An arginine projects from a strand of the target, an ABM domain-containing protein from Bdelloidea, at the edge of a site that otherwise mixes acidic and hydrophobic residues. A helical minibinder of 65 residues was modified against this site, each trial being compared with the best design up to that point, called the reference. All structures and outcomes here were computed rather than measured, and real binding may differ from these predictions.

Target sequence: MSRSFIRCVVDIYVKPESIEKVRAILLKIVEDSRTEDGCVEYHLFENISDKFQFTFIEIWESEDAFEDHLQSDHIRQASVDVNGDLSKTPDIKRYKYVQVTSRKKNLSKISRFCTLI

Starting binder: MSPRDLFRAARRLFRAFRRNRRFRRRFRALAKALLRAAPSQGNNFLYAIMKSLYQRMLDDDRRRR

The predicted pose of the binder on its target:
């Protein structure tokens, strides 16, 4: 894992009357963001229990790449386009990776057995 | 977070003297957009963006110290 990569999670809360409009805008954000320098992954998810809540889950090569993304022309335009359509302030969080200890192969065999039961 | 809380955080960062002109210029541009659009029109997206940039500036200040 590169020591600069970060994961970003953005929760978006949409007013019921705006759901179709905002969903289209969020999908366009995914398309445009995937073309940006430093974008490793960019996905949009809908909360299964709350269809008015969406979440972006992203991977960027660096905090600078994510900061440039937040200030890009297409994000600025999207923020104008959704004006008045959100039910509360989006939550933007940045995470650094936590190194995971390697597993032994014997534990992998036990895990597969538990899955079959 | 209120607009006043955002400006208070920005003043604290300026007093800590950031040499990165790009951060100051970006912050002022976003603050101007926020003042023109967000409070009277409920633009929560711009607030979230500004908050994230503030967090990055605070994190950079902490790492420098």
């Amino acid at each position: 894992m590169s020591r600069s990569f970060i994961r970003c999670v953005v929760d978006i809360y949409v007013k019921p009357e705006s759901i179709e409009k905002v969903r289209a805008i969020l999908l366009k954000i995914v398309e445009d963001s995937r073309t940006e320098d430093g974008c490793v992954e960019y996905h949009l998810f809908e909360n299964i229990s709350d269809k008015f809540q969406f979440t972006f889950i992203e991977i960027w090569e660096s905090e600078d790449a994510f900061e440039d993304h937040l200030q890009s022309d297409h994000i600025r335009q999207a923020s104008v386009d959704v004006n008045g359509d959100l039910s509360k302030t989006p939550d933007i969080k940045r995470y650094k990776y936590v190194q995971v200890t390697s597993r032994k192969k014997n534990l992998s065999k036990i895990s597969r057995f538990c899955t079959l039961i | 977070m209120s607009p006043r809380d955002l400006f208070r955080a920005a003043r604290r960062l300026f007093r800590a003297f950031r040499r990165n002109r790009r951060f100051r210029r970006r912050f002022r541009a976003l603050a101007k957009a926020l003042l023109r659009a967000a409070p009277s029109q409920g633009n929560n997206f711009l607030y979230a963006i500004m908050k994230s940039l503030y967090q990055r500036m605070l994190d950079d200040d902490r790492r420098r110290r």

At the start, the binder's third helix supplied most of the interface. Near one end, Phe45 lay against the target's Ser79 and Val82. Toward the other, Arg56 formed salt bridges with the target's Glu63, Asp64 and Glu67, while Asp59 paired with the strand arginine, Arg94.

The first trial combined Phe23→Leu, in a loop of the binder, with Arg26→Tyr, in its second helix. Neither original residue had a lasting contact with the target. The variant came out behind in the prediction and could not be placed reliably on the target. The contacts did not explain this, although an effect on the binder's own fold was possible.

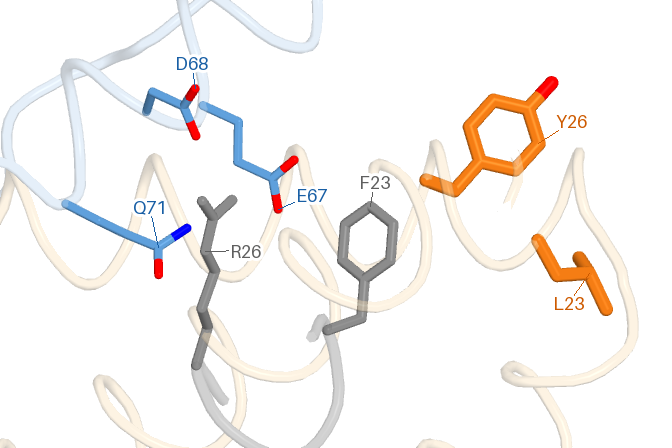
Phe23→Leu and Arg26→Tyr, with the variant laid onto the earlier design's pose and the target's Glu67, Asp68 and Gln71 drawn; old side chains are gray, new ones orange and target residues blue. Only one of the repeated predictions is pictured each time, with dashes for its possible hydrogen bonds; only those that persist from model to model count as bonds in the text.

Trial 2 made three replacements in the third helix: Asn44→His, Ile49→Val and Leu53→Ile. On the target, Asn44 had touched Lys88 and hydrogen-bonded to Thr89, Ile49 had rested on Leu70, and Leu53 had lain against Glu67 and Gln71. The variant was predicted to bind more weakly. Its position was too uncertain for new contacts to be read, and no single replacement could be blamed.

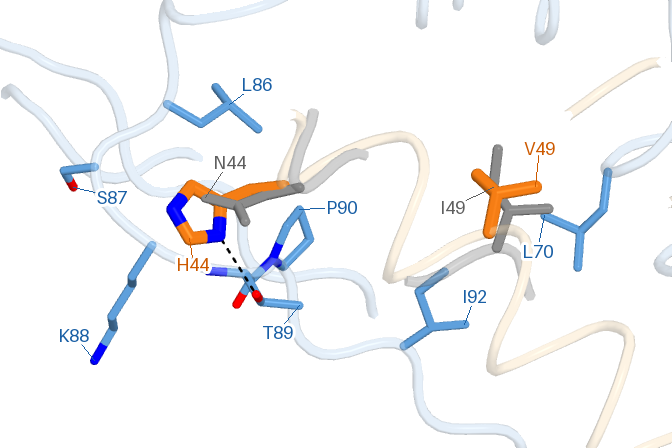
Asn44→His and Ile49→Val, with the target's Leu70, Leu86 to Pro90, and Ile92.

Trial 3 tested Ile49→Phe alone, changing the binder side chain that rested on the target's Leu70. The modelled interface deteriorated, and no dependable binding arrangement emerged. Both residues are hydrophobic, so the likely difficulty was shape: a rigid aromatic ring may have needed more room than the target offered there.

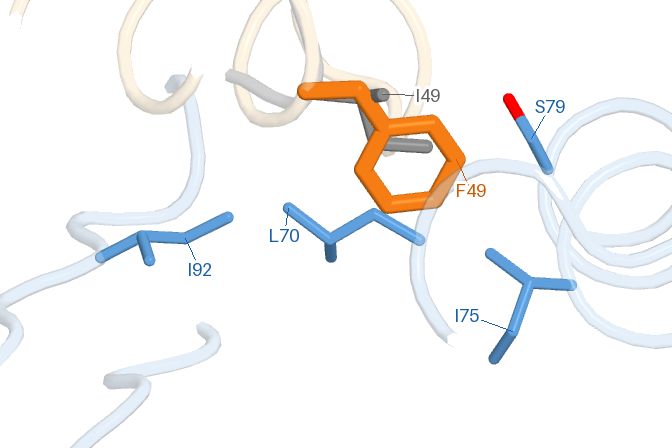
Ile49→Phe, with the target's Leu70, Ile75, Ser79 and Ile92.

In trial 4, Ala48→Gly removed a third-helix methyl group that had sat against the target's Pro90 and Ile92. This design was predicted to bind more tightly and became the reference. The glycine only grazed those residues and Thr89, but the binder's first helix made new contacts: Phe14 met the target's Gln71 and Arg18 formed a salt bridge with Asp68, although Arg8 also drew near the like-charged Arg76. Glycine usually destabilizes a helix, but here the space it freed may have let the binder settle differently against the target.

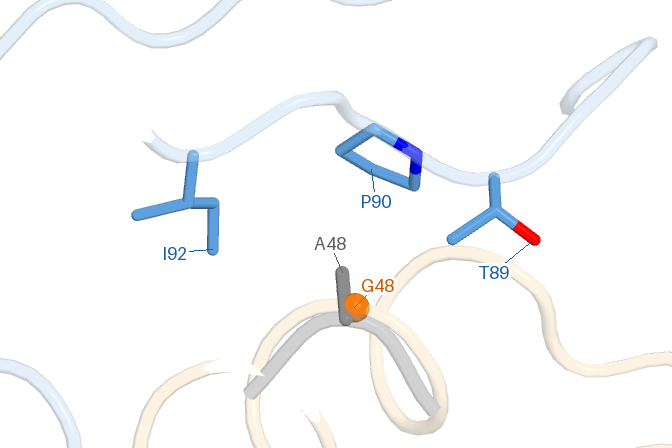
Ala48→Gly, with the target's Thr89, Pro90 and Ile92.

Trial 5 applied Asn44→His and Ile49→Val to the Gly48 design. Here Asn44 touched the target's Leu86, Lys88 and Thr89 and hydrogen-bonded to the Leu86 backbone, while Ile49 still lay on Leu70. The modelled interface improved, and both replacements were kept. His44 spread along the target loop from Leu86 to Thr89, hydrogen-bonding to both the backbone and side chain of Thr89. Val49 stayed on Leu70, and the binder's Arg56 lost its packing against Glu63. A polar ring plausibly suited this loop, though histidine was not tested alone. The contrast with trial 2 could have come from retaining Leu53, from having Gly48, or from both.

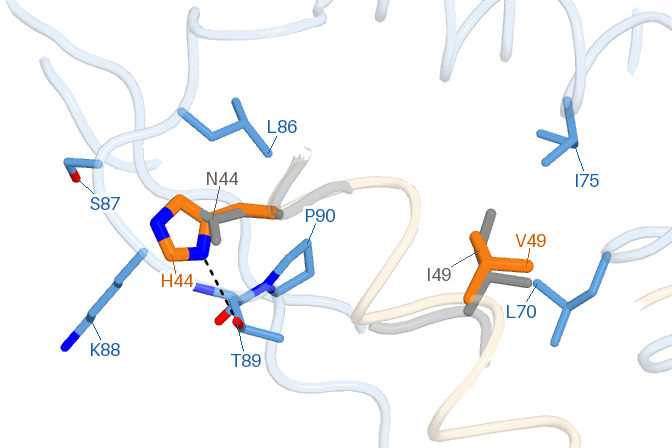
Asn44→His and Ile49→Val, with the target's Leu70, Ile75 and Leu86 to Pro90.

Trial 6 was Pro3→Val, at the start of the first helix, where the proline only brushed the target's Val80 and Asn83. The variant came out ahead in the prediction and was carried forward. Val3 packed against Ser79 and Val80, and the binder's Phe45 gained a contact with Ala78. The branched hydrophobic side chain probably covered this edge of the target helix better than the proline ring had.

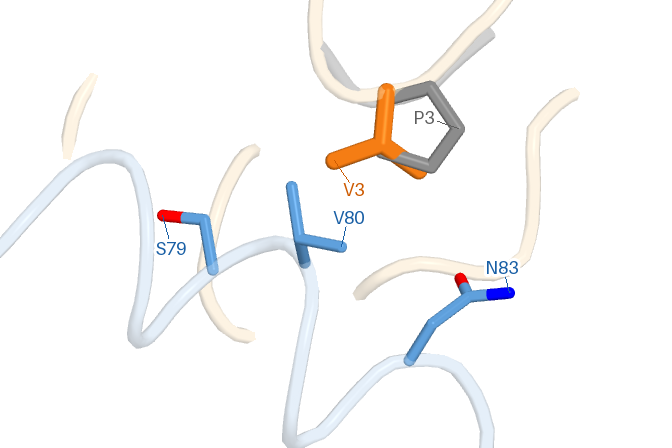
Pro3→Val, with the target's Ser79, Val80 and Asn83.

Trial 7 brought together Arg4→Asp in the first helix with Tyr47→Glu and Leu53→Asn in the third. Arg4 had been close to the target's Arg76, Tyr47 had rested on Thr89, and Leu53 had touched Glu67, Leu70 and Gln71. Tighter binding was predicted, so all three entered the reference. Asp4 turned a pairing of like charges into a salt bridge with Arg76. Glu47 hydrogen-bonded to Thr89 while still lying against it, and Asn53 traded the leucine's packing for a hydrogen bond to Gln71. The binder's Val3 slipped off Ser79. Each new side chain complemented a polar partner, which probably helped, but their contributions could not be separated.

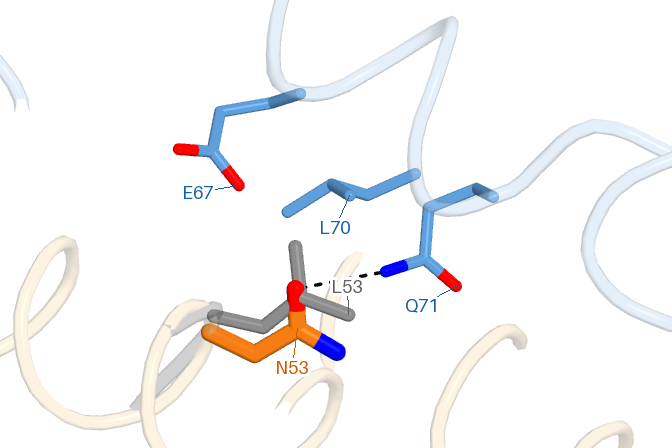
Leu53→Asn, with the target's Glu67, Leu70 and Gln71.

In trial 8, Ala37→Ile enlarged a second-helix residue that had no regular contact with the target. The prediction was essentially unchanged, and the reference kept its alanine. The isoleucine did not engage the target either, so its extra hydrophobic surface apparently added nothing.

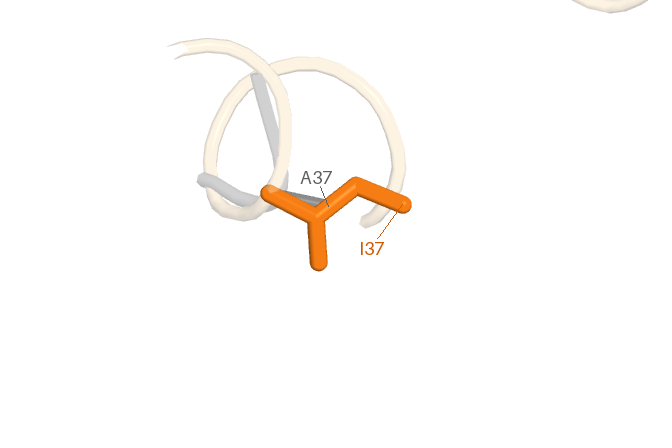
Ala37→Ile, with no target residue close enough to be drawn.

Trial 9 tried Met57→Ile, at a third-helix position that made no consistent contact with the target. Predicted binding was weaker, and methionine stayed. Ile57 was likewise out of contact, leaving no explanation at the interface. Isoleucine branches close to the backbone and may have fitted the helix less well than flexible methionine.

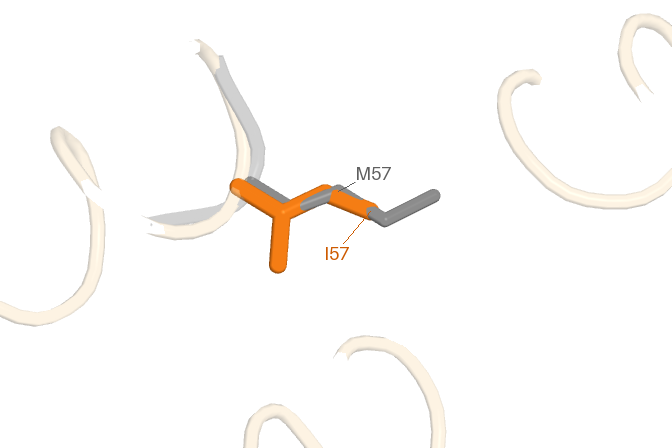
Met57→Ile, with no target residue near enough to show.

Trial 10 combined Val3→Leu, Arg8→Phe and Val49→Phe. Val3 had packed on the target's Val80, Arg8 had lain against Arg76 despite their matching charges, and Val49 had only lightly touched Leu70, Ile75 and Ile92. The variant fell far behind in the prediction, with no trustworthy placement on the target. Crowding by Phe49 would agree with trial 3, but the other two replacements may also have contributed.

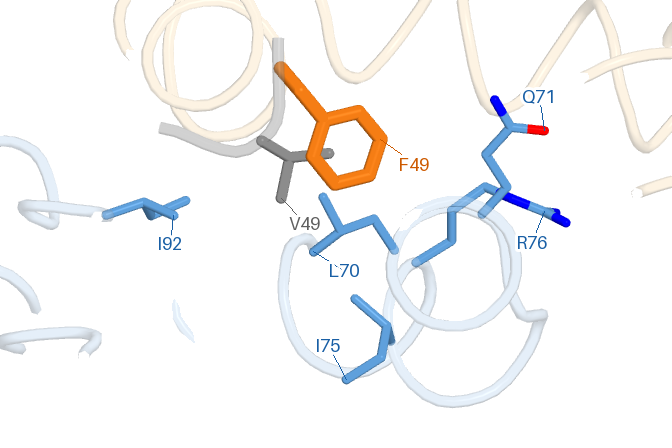
Val49→Phe, with the target's Leu70, Gln71, Ile75, Arg76 and Ile92.

Trial 11 introduced Phe14→Lys in the first helix, where the ring had rested on the target's Glu67 and Gln71. The modelled interface deteriorated sharply, and the replacement was dropped. Lys14 touched the same residues but formed no salt bridge with Glu67. It may have paid the cost of confining a charged group, close to the binder's own Arg11 and Arg18, without gaining a partner.

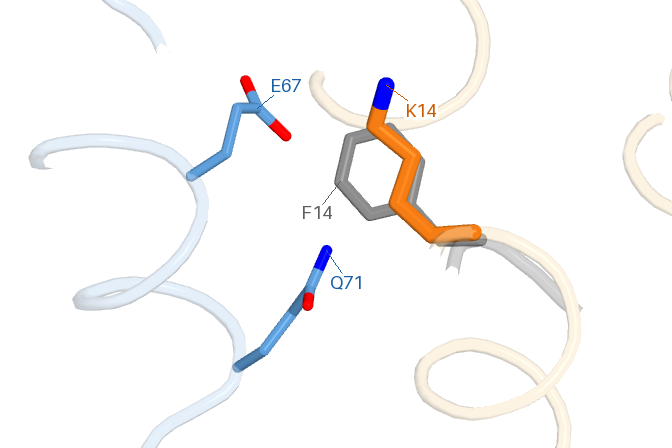
Phe14→Lys, with the target's Glu67 and Gln71.

Trial 12 made Phe14→Ala together with Lys32→Arg in the second helix and Arg64→Ala near the binder's end. Of the old residues, only Phe14 had regularly touched the target, at Glu67 and Gln71. This combination came out ahead in the prediction and became the reference. Ala14 hardly reached those residues, and Arg32 and Ala64 stayed out of contact. The binder's Arg56 gained packing against Arg94, while Arg11 lost both its salt bridge with Asp73 and its proximity to Arg76. The source of the gain was unclear. The aromatic ring was dispensable in this combination, suggesting that the trouble in trial 11 came from adding lysine more than from losing phenylalanine.

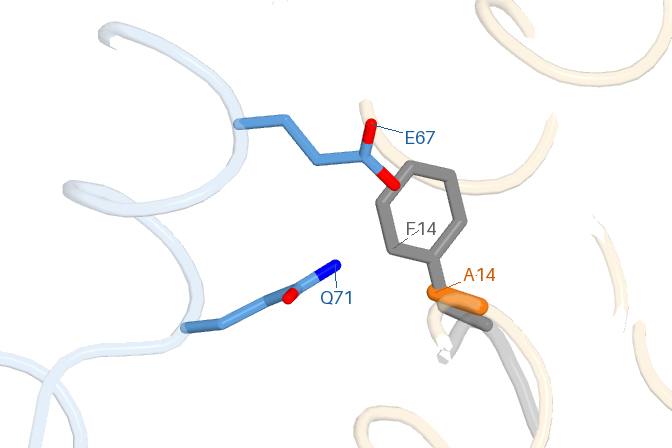
Phe14→Ala, with the target's Glu67 and Gln71.

Trial 13 was Asp4→Pro, at the first-helix residue that formed a salt bridge with the target's Arg76. The variant was predicted to bind much more weakly, and its location on the target became uncertain. Proline cannot pair with arginine and may also have altered the start of the helix. Together with trial 7, this pointed to the value of a negative charge here.

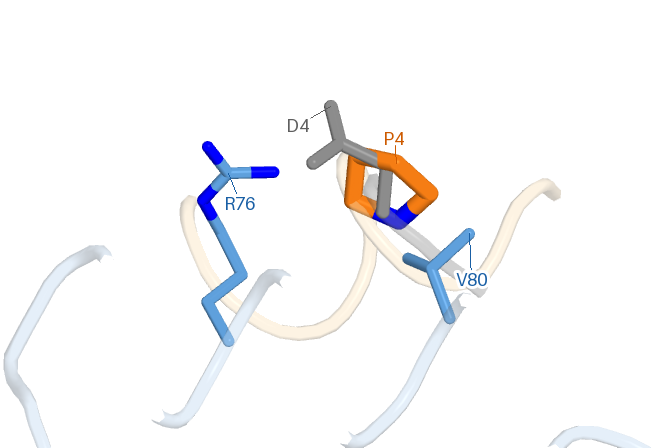
Asp4→Pro, with the target's Arg76 and Val80.

Trial 14 applied Met57→Ile to the updated reference, in which the methionine still had no lasting target contact. The design came out far behind in the prediction. Ile57 made no contact either, but the binder's first helix changed partners. Arg18 lost its salt bridge with Glu67 and hydrogen-bonded to the Asp64 backbone, while Arg11 returned to Asp73 and the vicinity of Arg76. Position 57 may therefore have influenced how the binder's helices sat together.

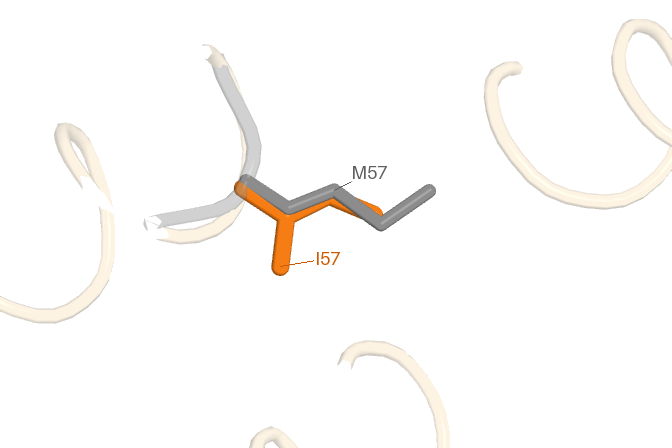
Met57→Ile in the updated reference, with no target residue close enough to be drawn.

In trial 15, Tyr54→Leu changed a third-helix residue that did not regularly touch the target. The modelled interface deteriorated greatly. Leu54 also stayed clear of the target, yet the binder's Arg18 lost its packing on Asp64 and its salt bridges with Asp64 and Glu67. The tyrosine may have helped hold the first helix where Arg18 could reach these acids.

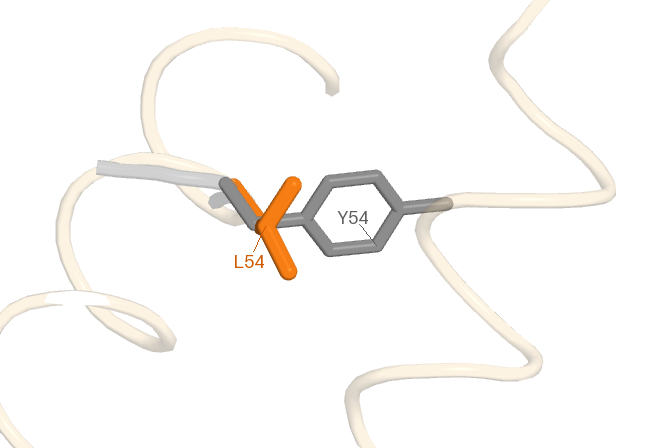
Tyr54→Leu, with no target residue near enough to show.

Trial 16 tested Phe27→Leu in the second helix, where the phenylalanine had no consistent contact with the target. Weaker binding was predicted, and the reference stood. Leu27 made no contact, and the binder's Arg11 regained its salt bridge with Asp73, which did not account for the decline. The smaller side chain may have filled the binder's interior less well.

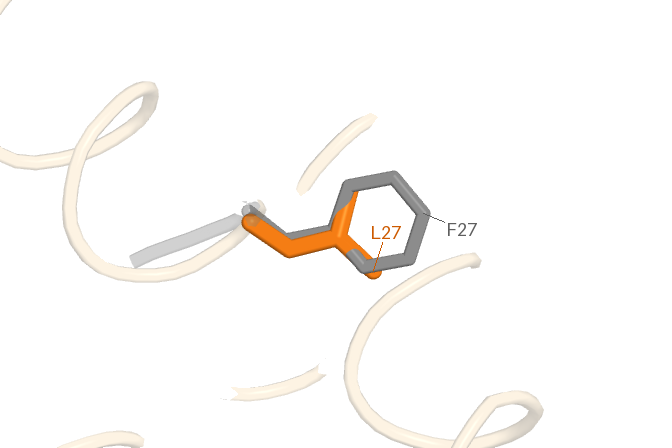
Phe27→Leu, with no target residue close enough to be drawn.

The best design overall was that of trial 12, which came out far ahead of the start in the prediction and had a confidently modelled interface. It carried Pro3→Val, Arg4→Asp, Phe14→Ala, Lys32→Arg, Asn44→His, Tyr47→Glu, Ala48→Gly, Ile49→Val, Leu53→Asn and Arg64→Ala.

Final binder: MSVDDLFRAARRLARAFRRNRRFRRRFRALARALLRAAPSQGNHFLEGVMKSNYQRMLDDDRRAR

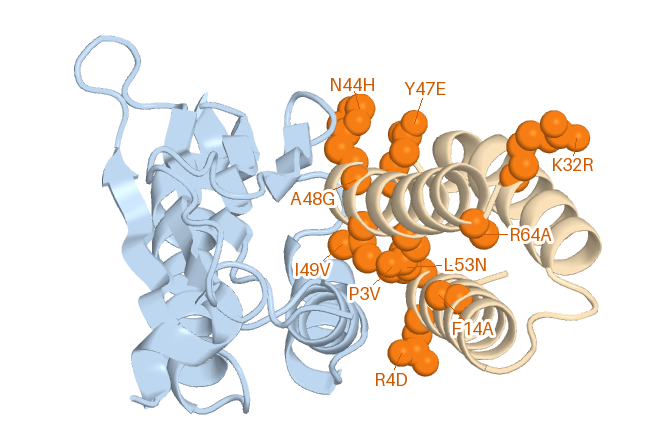
The whole final complex, with the target pale blue, the binder pale orange and side chains that differ from the start as orange spheres.

The predictions favored a binder with hydrophobic anchors flanked by matched polar groups. The binder's Phe45 lay among the target's Ile29, Ile75, Ala78, Val82 and Leu86, Phe7 covered Gln71, Ile75 and Arg76, and Val3 rested on Ser79 and Val80. Acidic residues at binder positions 4 and 59 met Arg76 and Arg94, while arginines at 18, 56 and 63 served the acidic patch of Glu63, Asp64, Glu67 and Asp68. Hydrogen-bonding side chains suited positions 43, against Ser79 and Asn83, and 44 and 47, against Thr89. Small residues were favored at 48 and, as part of combined replacements, at 14 and 49.

The predictions argued against phenylalanine at binder position 49, lysine at 14 and proline at 4. They also favored keeping Phe27, Tyr54 and Met57, which made no lasting contact with the target but may have supported the residues that did.